# Editing an antibody Fv against a Paenibacillus DUF4878 protein

The target is a DUF4878 domain-containing protein from Paenibacillus.

Target sequence: MHIQNKDSRLDFETFKETLTNDPLIKYKINGSSKINKEAYYVSVHINKDGEEIDHKFYVKKIDGKWKIVF

Starting Fv, numbered sequentially within VH and VL: VH: QVQLVQSGAEVKKPGASVKVSCKASGYTLFIDLMNWVRQAPGQGLEWMGWIVDFFNNANYAQKVQGRVTMTADTSTSTAYMDLRSLRSDDTAVYYCARGTSVKRGGSWEVMDVWGQGTTVTVSS VL: DIVMTQTPLSLSVTPGQPASISCKSSQSVVRPPDLTLLYWYLQKPGQPPQLLIYEASNRFSGVPDRFSGSGSGTDFTLKISRVEAEDVGIYYCMQTLETPYTFGQGTKVEIK

Folding the sequences together gives this model.
Amino acid sequence: MHIQNKDSRLDFETFKETLTNDPLIKYKINGSSKINKEAYYVSVHINKDGEEIDHKFYVKKIDGKWKIVF
Amino acid sequence: QVQLVQSGAEVKKPGASVKVSCKASGYTLFIDLMNWVRQAPGQGLEWMGWIVDFFNNANYAQKVQGRVTMTADTSTSTAYMDLRSLRSDDTAVYYCARGTSVKRGGSWEVMDVWGQGTTVTVSS
Amino acid sequence: DIVMTQTPLSLSVTPGQPASISCKSSQSVVRPPDLTLLYWYLQKPGQPPQLLIYEASNRFSGVPDRFSGSGSGTDFTLKISRVEAEDVGIYYCMQTLETPYTFGQGTKVEIK
Repeated sequence: MHIQNKDSRLDFETFKETLTNDPLIKYKINGSSKINKEAYYVSVHINKDGEEIDHKFYVKKIDGKWKIVF
Repeated sequence: QVQLVQSGAEVKKPGASVKVSCKASGYTLFIDLMNWVRQAPGQGLEWMGWIVDFFNNANYAQKVQGRVTMTADTSTSTAYMDLRSLRSDDTAVYYCARGTSVKRGGSWEVMDVWGQGTTVTVSS
Repeated sequence: DIVMTQTPLSLSVTPGQPASISCKSSQSVVRPPDLTLLYWYLQKPGQPPQLLIYEASNRFSGVPDRFSGSGSGTDFTLKISRVEAEDVGIYYCMQTLETPYTFGQGTKVEIK
């Protein structure tokens, strides 16, 4: 049986909680681009201890939960 | 300038383990993927997996699942690949390669910086 | 797993002449709506691979304009308009639509 490694996906709520709970990090969701009802690109601005980082994540609804797909 | 510098060559016997390090300089190892790719002598490139340590998230190729652990230490900007229960067909050059599933500036540049490679020889 | 098939596996090219390498994937490598997760790398003798083309058609920083990528869906091409001695090595296509990330078998380019 061939099973896709599900570790390639990260719960989007867990992602946000991790950023929120780190005292050296501030973040803001700058916006999103809708692909369809179950998929978005989400733009995130992150400041980590003075370093500014802009990232865009592919976020899909999988099994009723929003996941970042790497 | 961004560089990835890997640990030195290793000679191992079957059944042993190897831990290869990959130190990043010129940028902070944080939410970027670090890929590991190997190349057996005279053969093509084989992806082994990636790690995003900040989120405790890793993905391993099925062929090495159960024998590999990828970790990272963000305080030292160093990624590690630990391959256990070595076999002769694990003889290869092992590369770390910075990749990003996280798009920066509207482009998806993947494995844009590679380490110099670490030769691992497994022989009895 | 997505299988990447390169043709030809070997090329011998007269300096200054064009070269063309095909890469076909066993399924689409497009992330909706139109992001093509297809990459080309060159591995020169004795060196690690280096990125040439990202997202099927974009030249990476510092890559000469004689290199061009094209294609969509499952069928991709790397072209070198005028092959130079420094272009010798093994060319790989690679997809990142889904894990495991997979490379083509490689195309060895030599000068004759």

All structures and binding effects here are computed, not measured.

## VH E109->Y

VH E109, in CDR-H3, has no stable contact with the target. Following E109->Y, the Fv is predicted to bind more strongly, and this mutant becomes the baseline.

The tyrosine packs against target F70, and the pose shifts. An aromatic ring probably suits that hydrophobic neighbor better than a carboxylate does, though the shift may also contribute.

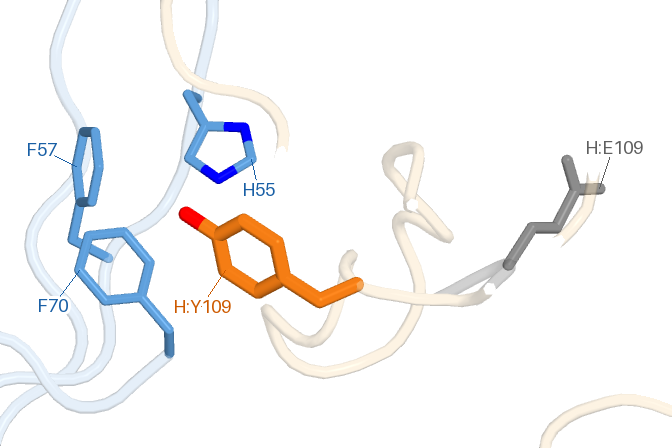
VH E109->Y near target H55, F57 and F70, with the old binder laid onto the new pose, the old side chain gray, the new one orange and target residues blue. Dashes in these pictures mark polar contacts in a single prediction; the text follows the consensus of the predictions, so the two can differ.

## VH F54->L and VH N59->K

In CDR-H2, VH F54 lies against target T18, L19, I25 and K48, while VH N59 hydrogen-bonds to target S8. With both edits, we see much looser predicted binding.

The leucine retains only target I25, and the lysine bonds to the backbone of target K6. The pose moves, and VH Y109 leaves target F70. That rearrangement may explain the loss, but neither edit can be singled out.

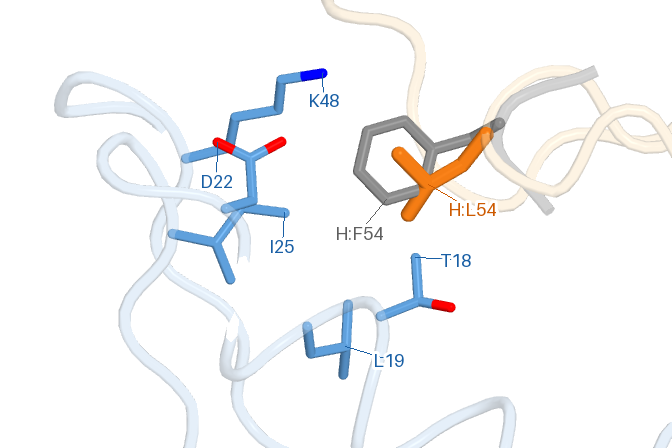
VH F54->L with target T18, L19, D22, I25 and K48.

## VL P32->G and VL Y101->M

The backbone of VL P32 hydrogen-bonds to target Y41, and VL Y101 grazes target F70. Compared with the baseline, this mutant's predicted binding is worse.

The glycine loses the bond and only brushes target I35, while the methionine finds no lasting partner. Proline may hold CDR-L1 in shape for that bond, although either edit could be responsible.

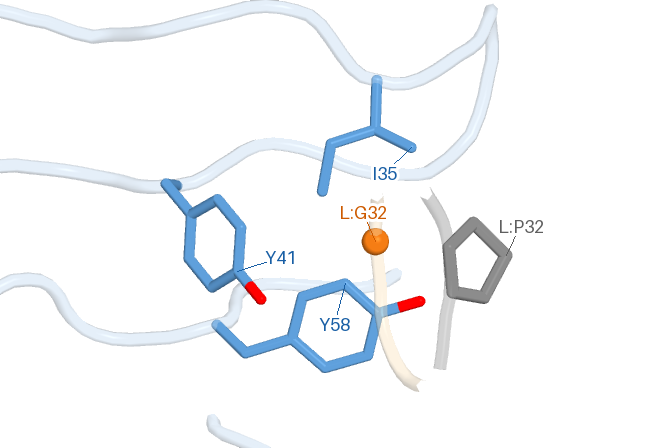
VL P32->G with target I35, Y41 and Y58.

## VH F55->Y and VH S101->Y

VH F55 nestles among target L10, F15, T18 and L19, while VH S101 just reaches target H55. After these edits, the Fv is expected to bind more weakly.

VH Y55 now packs only against target L10 and T14. VH Y101 lies along target D54, H55 and K56 and bonds to the K56 backbone. Plausibly, a hydroxyl fits poorly in the largely hydrophobic site around VH 55, and the new CDR-H3 contacts cannot compensate.

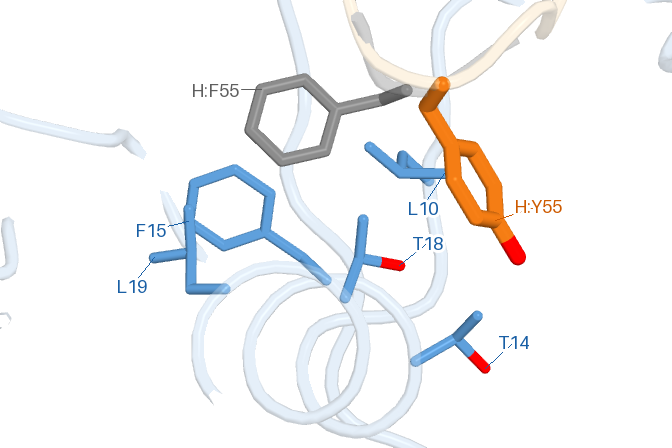
VH F55->Y with target L10, T14, F15, T18 and L19.

## VH L33->G and VH G106->Y

VH L33 rests on target F70, and VH G106 skims target K56. Introducing both edits loosens modelled binding.

The tyrosine reaches target Y41 and K56, but the glycine makes no stable contact, and VH V52 also loses target F70. Uncovering that ring may cost more than the tyrosine adds, though the edits are not separated.

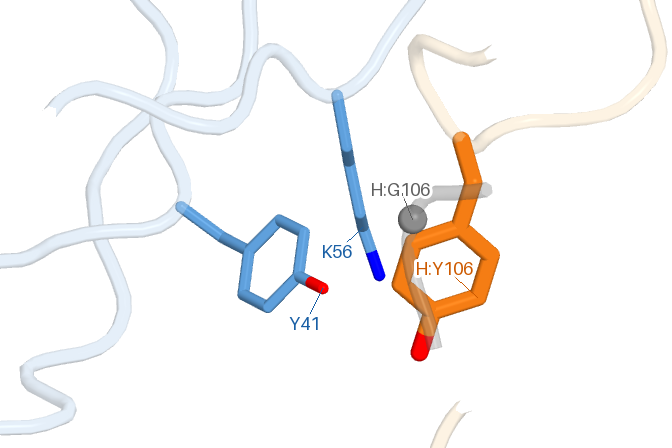
VH G106->Y with target Y41 and K56.

## VH V52->I, VH Y109->F and VL P33->D

VH V52 and VH Y109 both pack against target F70, and VL P33 lightly touches target I35 and Y41. The triple mutant is predicted to be a worse binder than the baseline.

The isoleucine keeps target F70, whereas the phenylalanine loses it. The aspartate packs and hydrogen-bonds with target Y41, but VL P32 loses its own bond there, and VL R31 loses one to the target F70 backbone. A disturbed CDR-L1 is one possible cause.

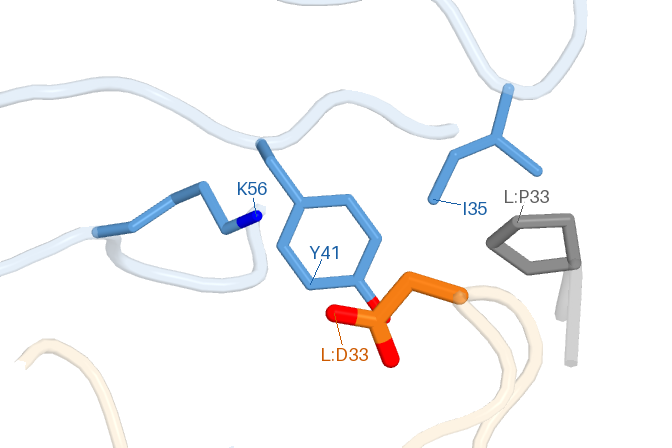
VL P33->D with target I35, Y41 and K56.

## VH F30->I, VH F54->L and VH V102->L

VH F30 contacts target I25, I46, K48 and I53. VH F54 covers target T18, L19, I25 and K48, and VH V102 has no steady partner. Following these edits, predicted binding is stronger, and the mutant becomes the baseline.

VH I30 gives up target I25 but adds E51 and E52. VH L54 holds only target I25, and VH L102 still has no stable contact. The branched isoleucine may fit these target strands better, though no edit is isolated. Since VH F54->L also appears in a mutant predicted to be far worse, its companions evidently matter.

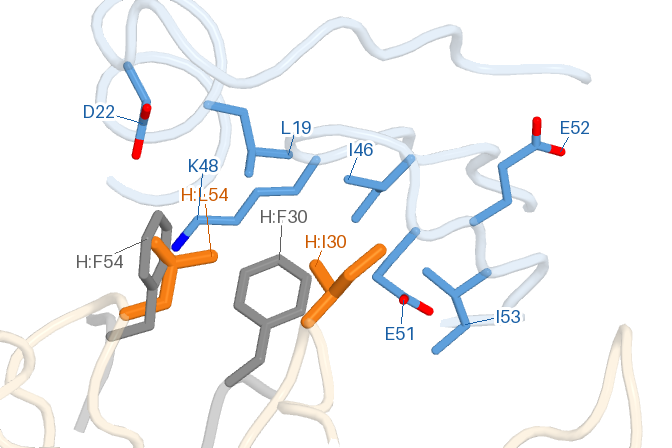
VH F30->I and VH F54->L with target L19, D22, I46, K48, E51, E52 and I53.

## VH N57->L

VH N57 hydrogen-bonds to the backbone of target S8 and leans on target L10. If we introduce N57->L, predicted binding holds about steady, and the baseline stays.

The leucine packs against target F70 instead, and VH A58 loses its backbone bond to target S8. The hydrophobic gain seems roughly to offset the polar losses.

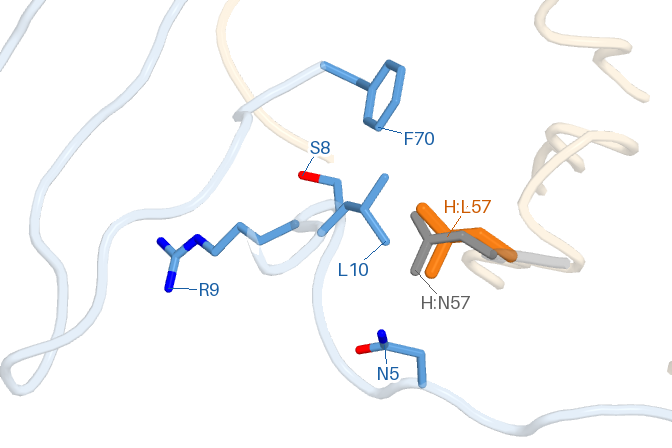
VH N57->L with target N5, S8, R9, L10 and F70.

## VL T99->Y

VL T99, in CDR-L3, makes no consistent contact. Against the baseline, the T99->Y mutant is judged worse in predicted binding.

The tyrosine packs against target R9 and bonds to the target F70 backbone. Meanwhile, VL R31 loses its bond to that backbone, and VL P32 loses its bond to target Y41. The ring appears to displace better interactions than it supplies.

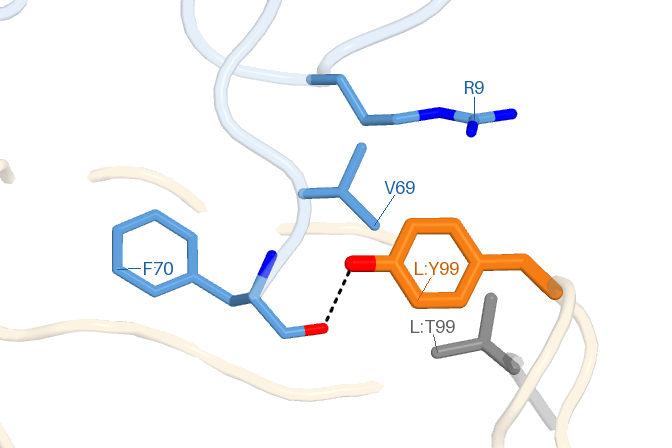
VL T99->Y with target R9, V69 and F70.

## VL Y101->L

VL Y101 has only a glancing contact with target F70. Following Y101->L, the Fv is predicted to bind more weakly.

The leucine has no steady contact, and VH N57 and VH A58 lose their bonds to target S8. Both replacements of this tyrosine accompany weaker predictions. Its slight direct contact hardly explains that, so it may support neighboring loops.

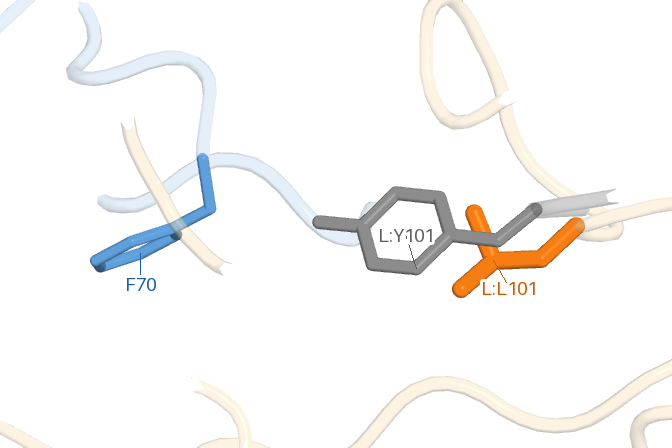
VL Y101->L with target F70.

## VH N57->L and VH Y109->T

VH N57 bonds to the target S8 backbone and touches target L10. VH Y109 now packs against target H55 and F70 and hydrogen-bonds to H55. With both edits, we see tighter predicted binding, and this mutant becomes the baseline.

The pose shifts. VH L57 meets target N5 and F70, VH T109 only brushes F70, and VH N56 gains bonds to the backbone of target M1 and H2. Because VH N57->L alone is about neutral, the threonine makes the difference in this background. Tyrosine improves on glutamate in the earlier setting, but here a smaller side chain may let CDR-H2 settle against the target's N-terminal segment.

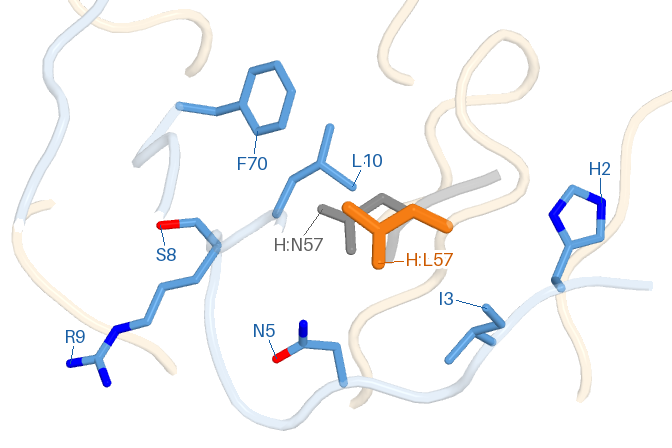
VH N57->L with target H2, I3, N5, S8, R9, L10 and F70.

## VL P33->F and VL L35->Y

VL P33 sits against target I35 and Y41, and VL L35 grazes target Y41. This mutant's computed binding is worse than the baseline's.

The phenylalanine adds target S33, and the tyrosine packs against target Y41. However, VH I31, VH L54 and VH R104 lose their packing on target I53, I25 and K56, respectively. Extra bulk in CDR-L1 may unsettle the VH side.

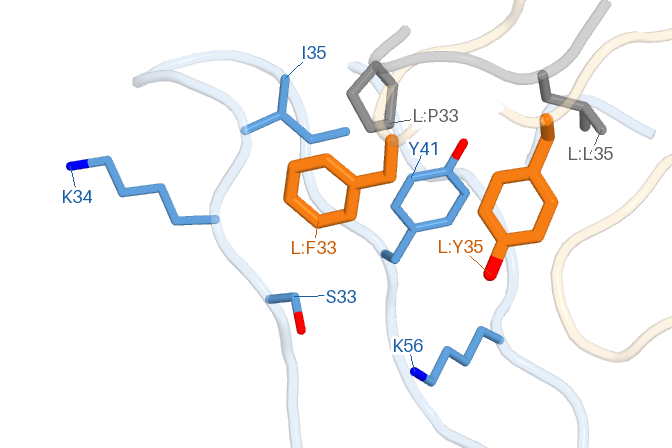
VL P33->F and VL L35->Y with target S33, K34, I35, Y41 and K56.

## VL L35->Y

Here only VL L35, with its light touch on target Y41, changes. The Fv is expected to bind more weakly.

The tyrosine again packs against target Y41, while VH R104 loses a hydrogen bond to target S43 and a salt bridge to target D54. This edit is thus unfavorable by itself, perhaps because the ring disturbs CDR-H3.

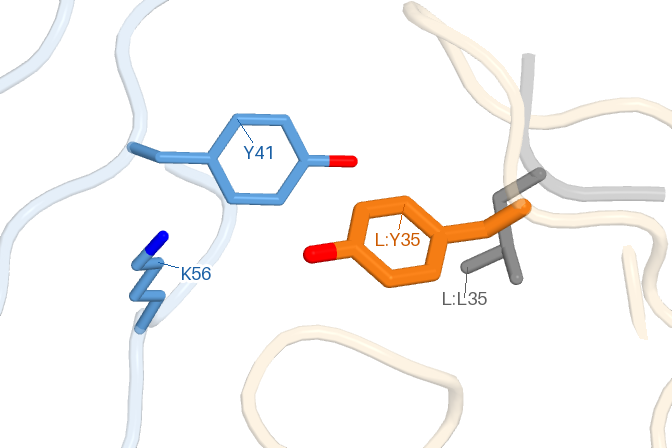
VL L35->Y with target Y41 and K56.

## VL R31->K

VL R31 packs against target Y58 and V69 and hydrogen-bonds to the backbone of target V69 and F70. If we introduce R31->K, we see far looser predicted binding.

The lysine keeps only target Y58, and VH I30 loses target I46, E51 and E52. The charge is unchanged, so what probably matters is arginine's broad guanidinium group, which can donate hydrogen bonds to neighboring carbonyls at once.

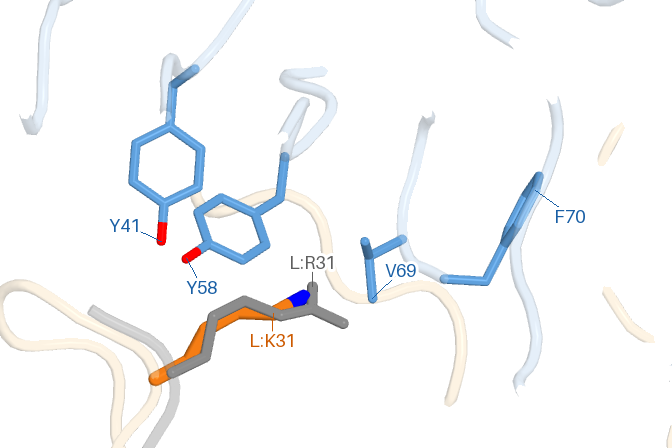
VL R31->K with target Y41, Y58, V69 and F70.

## VH S101->T and VH T109->Y

VH S101 skims target H55, and VH T109 skims target F70. Set against the baseline, this mutant is predicted to bind worse.

The threonine packs against target H55, and the restored tyrosine regains its contacts with target H55 and F70. Yet VH N56, VH L57 and VH N59 lose their links to target H2, N5 and D7, respectively. This fits the idea that a large ring at VH 109 competes with the CDR-H2 arrangement, although VH S101->T may contribute.

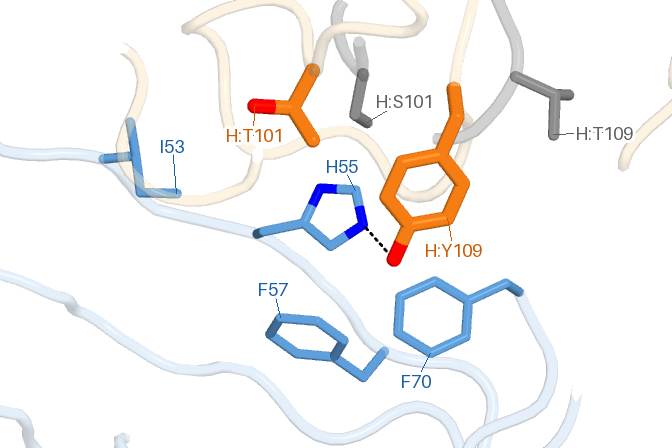
VH T109->Y and VH S101->T near target I53, H55, F57 and F70, with the old binder laid onto the new pose.

## VH S107->P

VH S107 hydrogen-bonds to the target F70 backbone. Following S107->P, the Fv is predicted to bind about as strongly as before, and the baseline is kept.

The proline only brushes target F70, and bonds to the backbone of target H2, D7 and V69 disappear elsewhere. The contacts do not explain why these losses are tolerated.

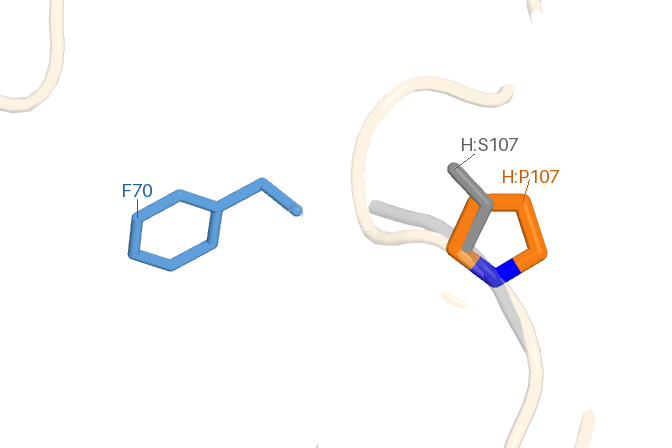
VH S107->P with target F70.

## VH D53->L

VH D53 makes marginal contact with target H2. With D53->L, modelled binding loosens.

The leucine finds no stable partner. VH N56 loses its bonds to the backbone of target M1 and H2, and VH F55 leaves target L19. The aspartate may help shape CDR-H2 for its neighbors.

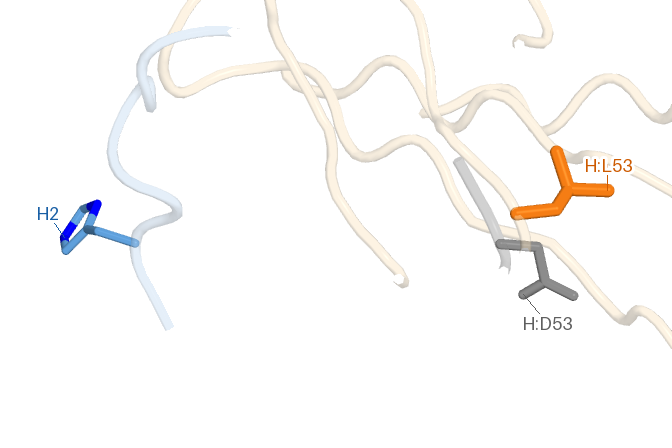
VH D53->L with target H2.

## The final design

The best design carries VH F30->I, F54->L, N57->L, V102->L and E109->T, with VL unchanged. Its predicted binding is far better than the starting Fv's, and its interface is modelled with confidence.

Final sequence: VH: QVQLVQSGAEVKKPGASVKVSCKASGYTLIIDLMNWVRQAPGQGLEWMGWIVDLFNLANYAQKVQGRVTMTADTSTSTAYMDLRSLRSDDTAVYYCARGTSLKRGGSWTVMDVWGQGTTVTVSS VL: DIVMTQTPLSLSVTPGQPASISCKSSQSVVRPPDLTLLYWYLQKPGQPPQLLIYEASNRFSGVPDRFSGSGSGTDFTLKISRVEAEDVGIYYCMQTLETPYTFGQGTKVEIK

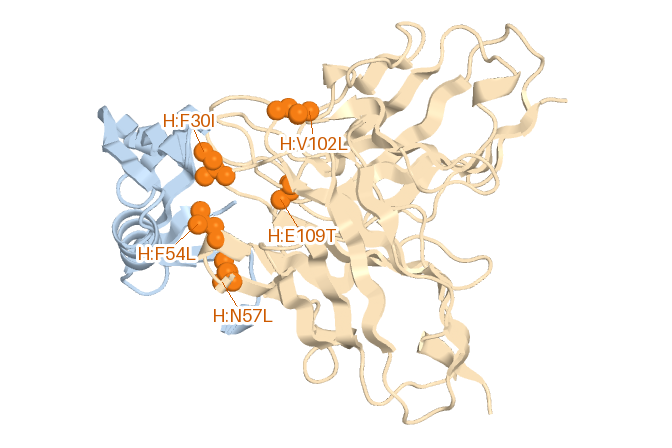
The whole final complex, with the target pale blue, the binder pale orange and side chains that differ from the start as orange spheres.

## What the target wants

The predictions favor hydrophobic side chains on the target's nonpolar surfaces. Phenylalanine at VH 55 covers target L10, F15, T18, L19 and F70, and tryptophan at VH 108 meets target I53, H55, F57 and F70. Branched aliphatic residues at VH 30, 31 and 54 cover target I25, I46, I53 and F57, though their individual contributions are untested.

They also favor specific polar contacts. The clearest is arginine at VL 31, bonding to the backbone of target V69 and F70, where lysine is a poor substitute. VH R104 pairs with target D54, and the VL P32 backbone bonds to target Y41. VH N56, A58 and N59 bond along the target's N-terminal backbone, an arrangement favored by leucine at VH 57 together with a small threonine at VH 109.

The predictions argue against replacing VH D53 or VL Y101, which seem to play supporting roles despite little direct contact. They also disfavor tyrosine at VL 35 or VL 99, where the added ring gains local contacts at the expense of established bonds.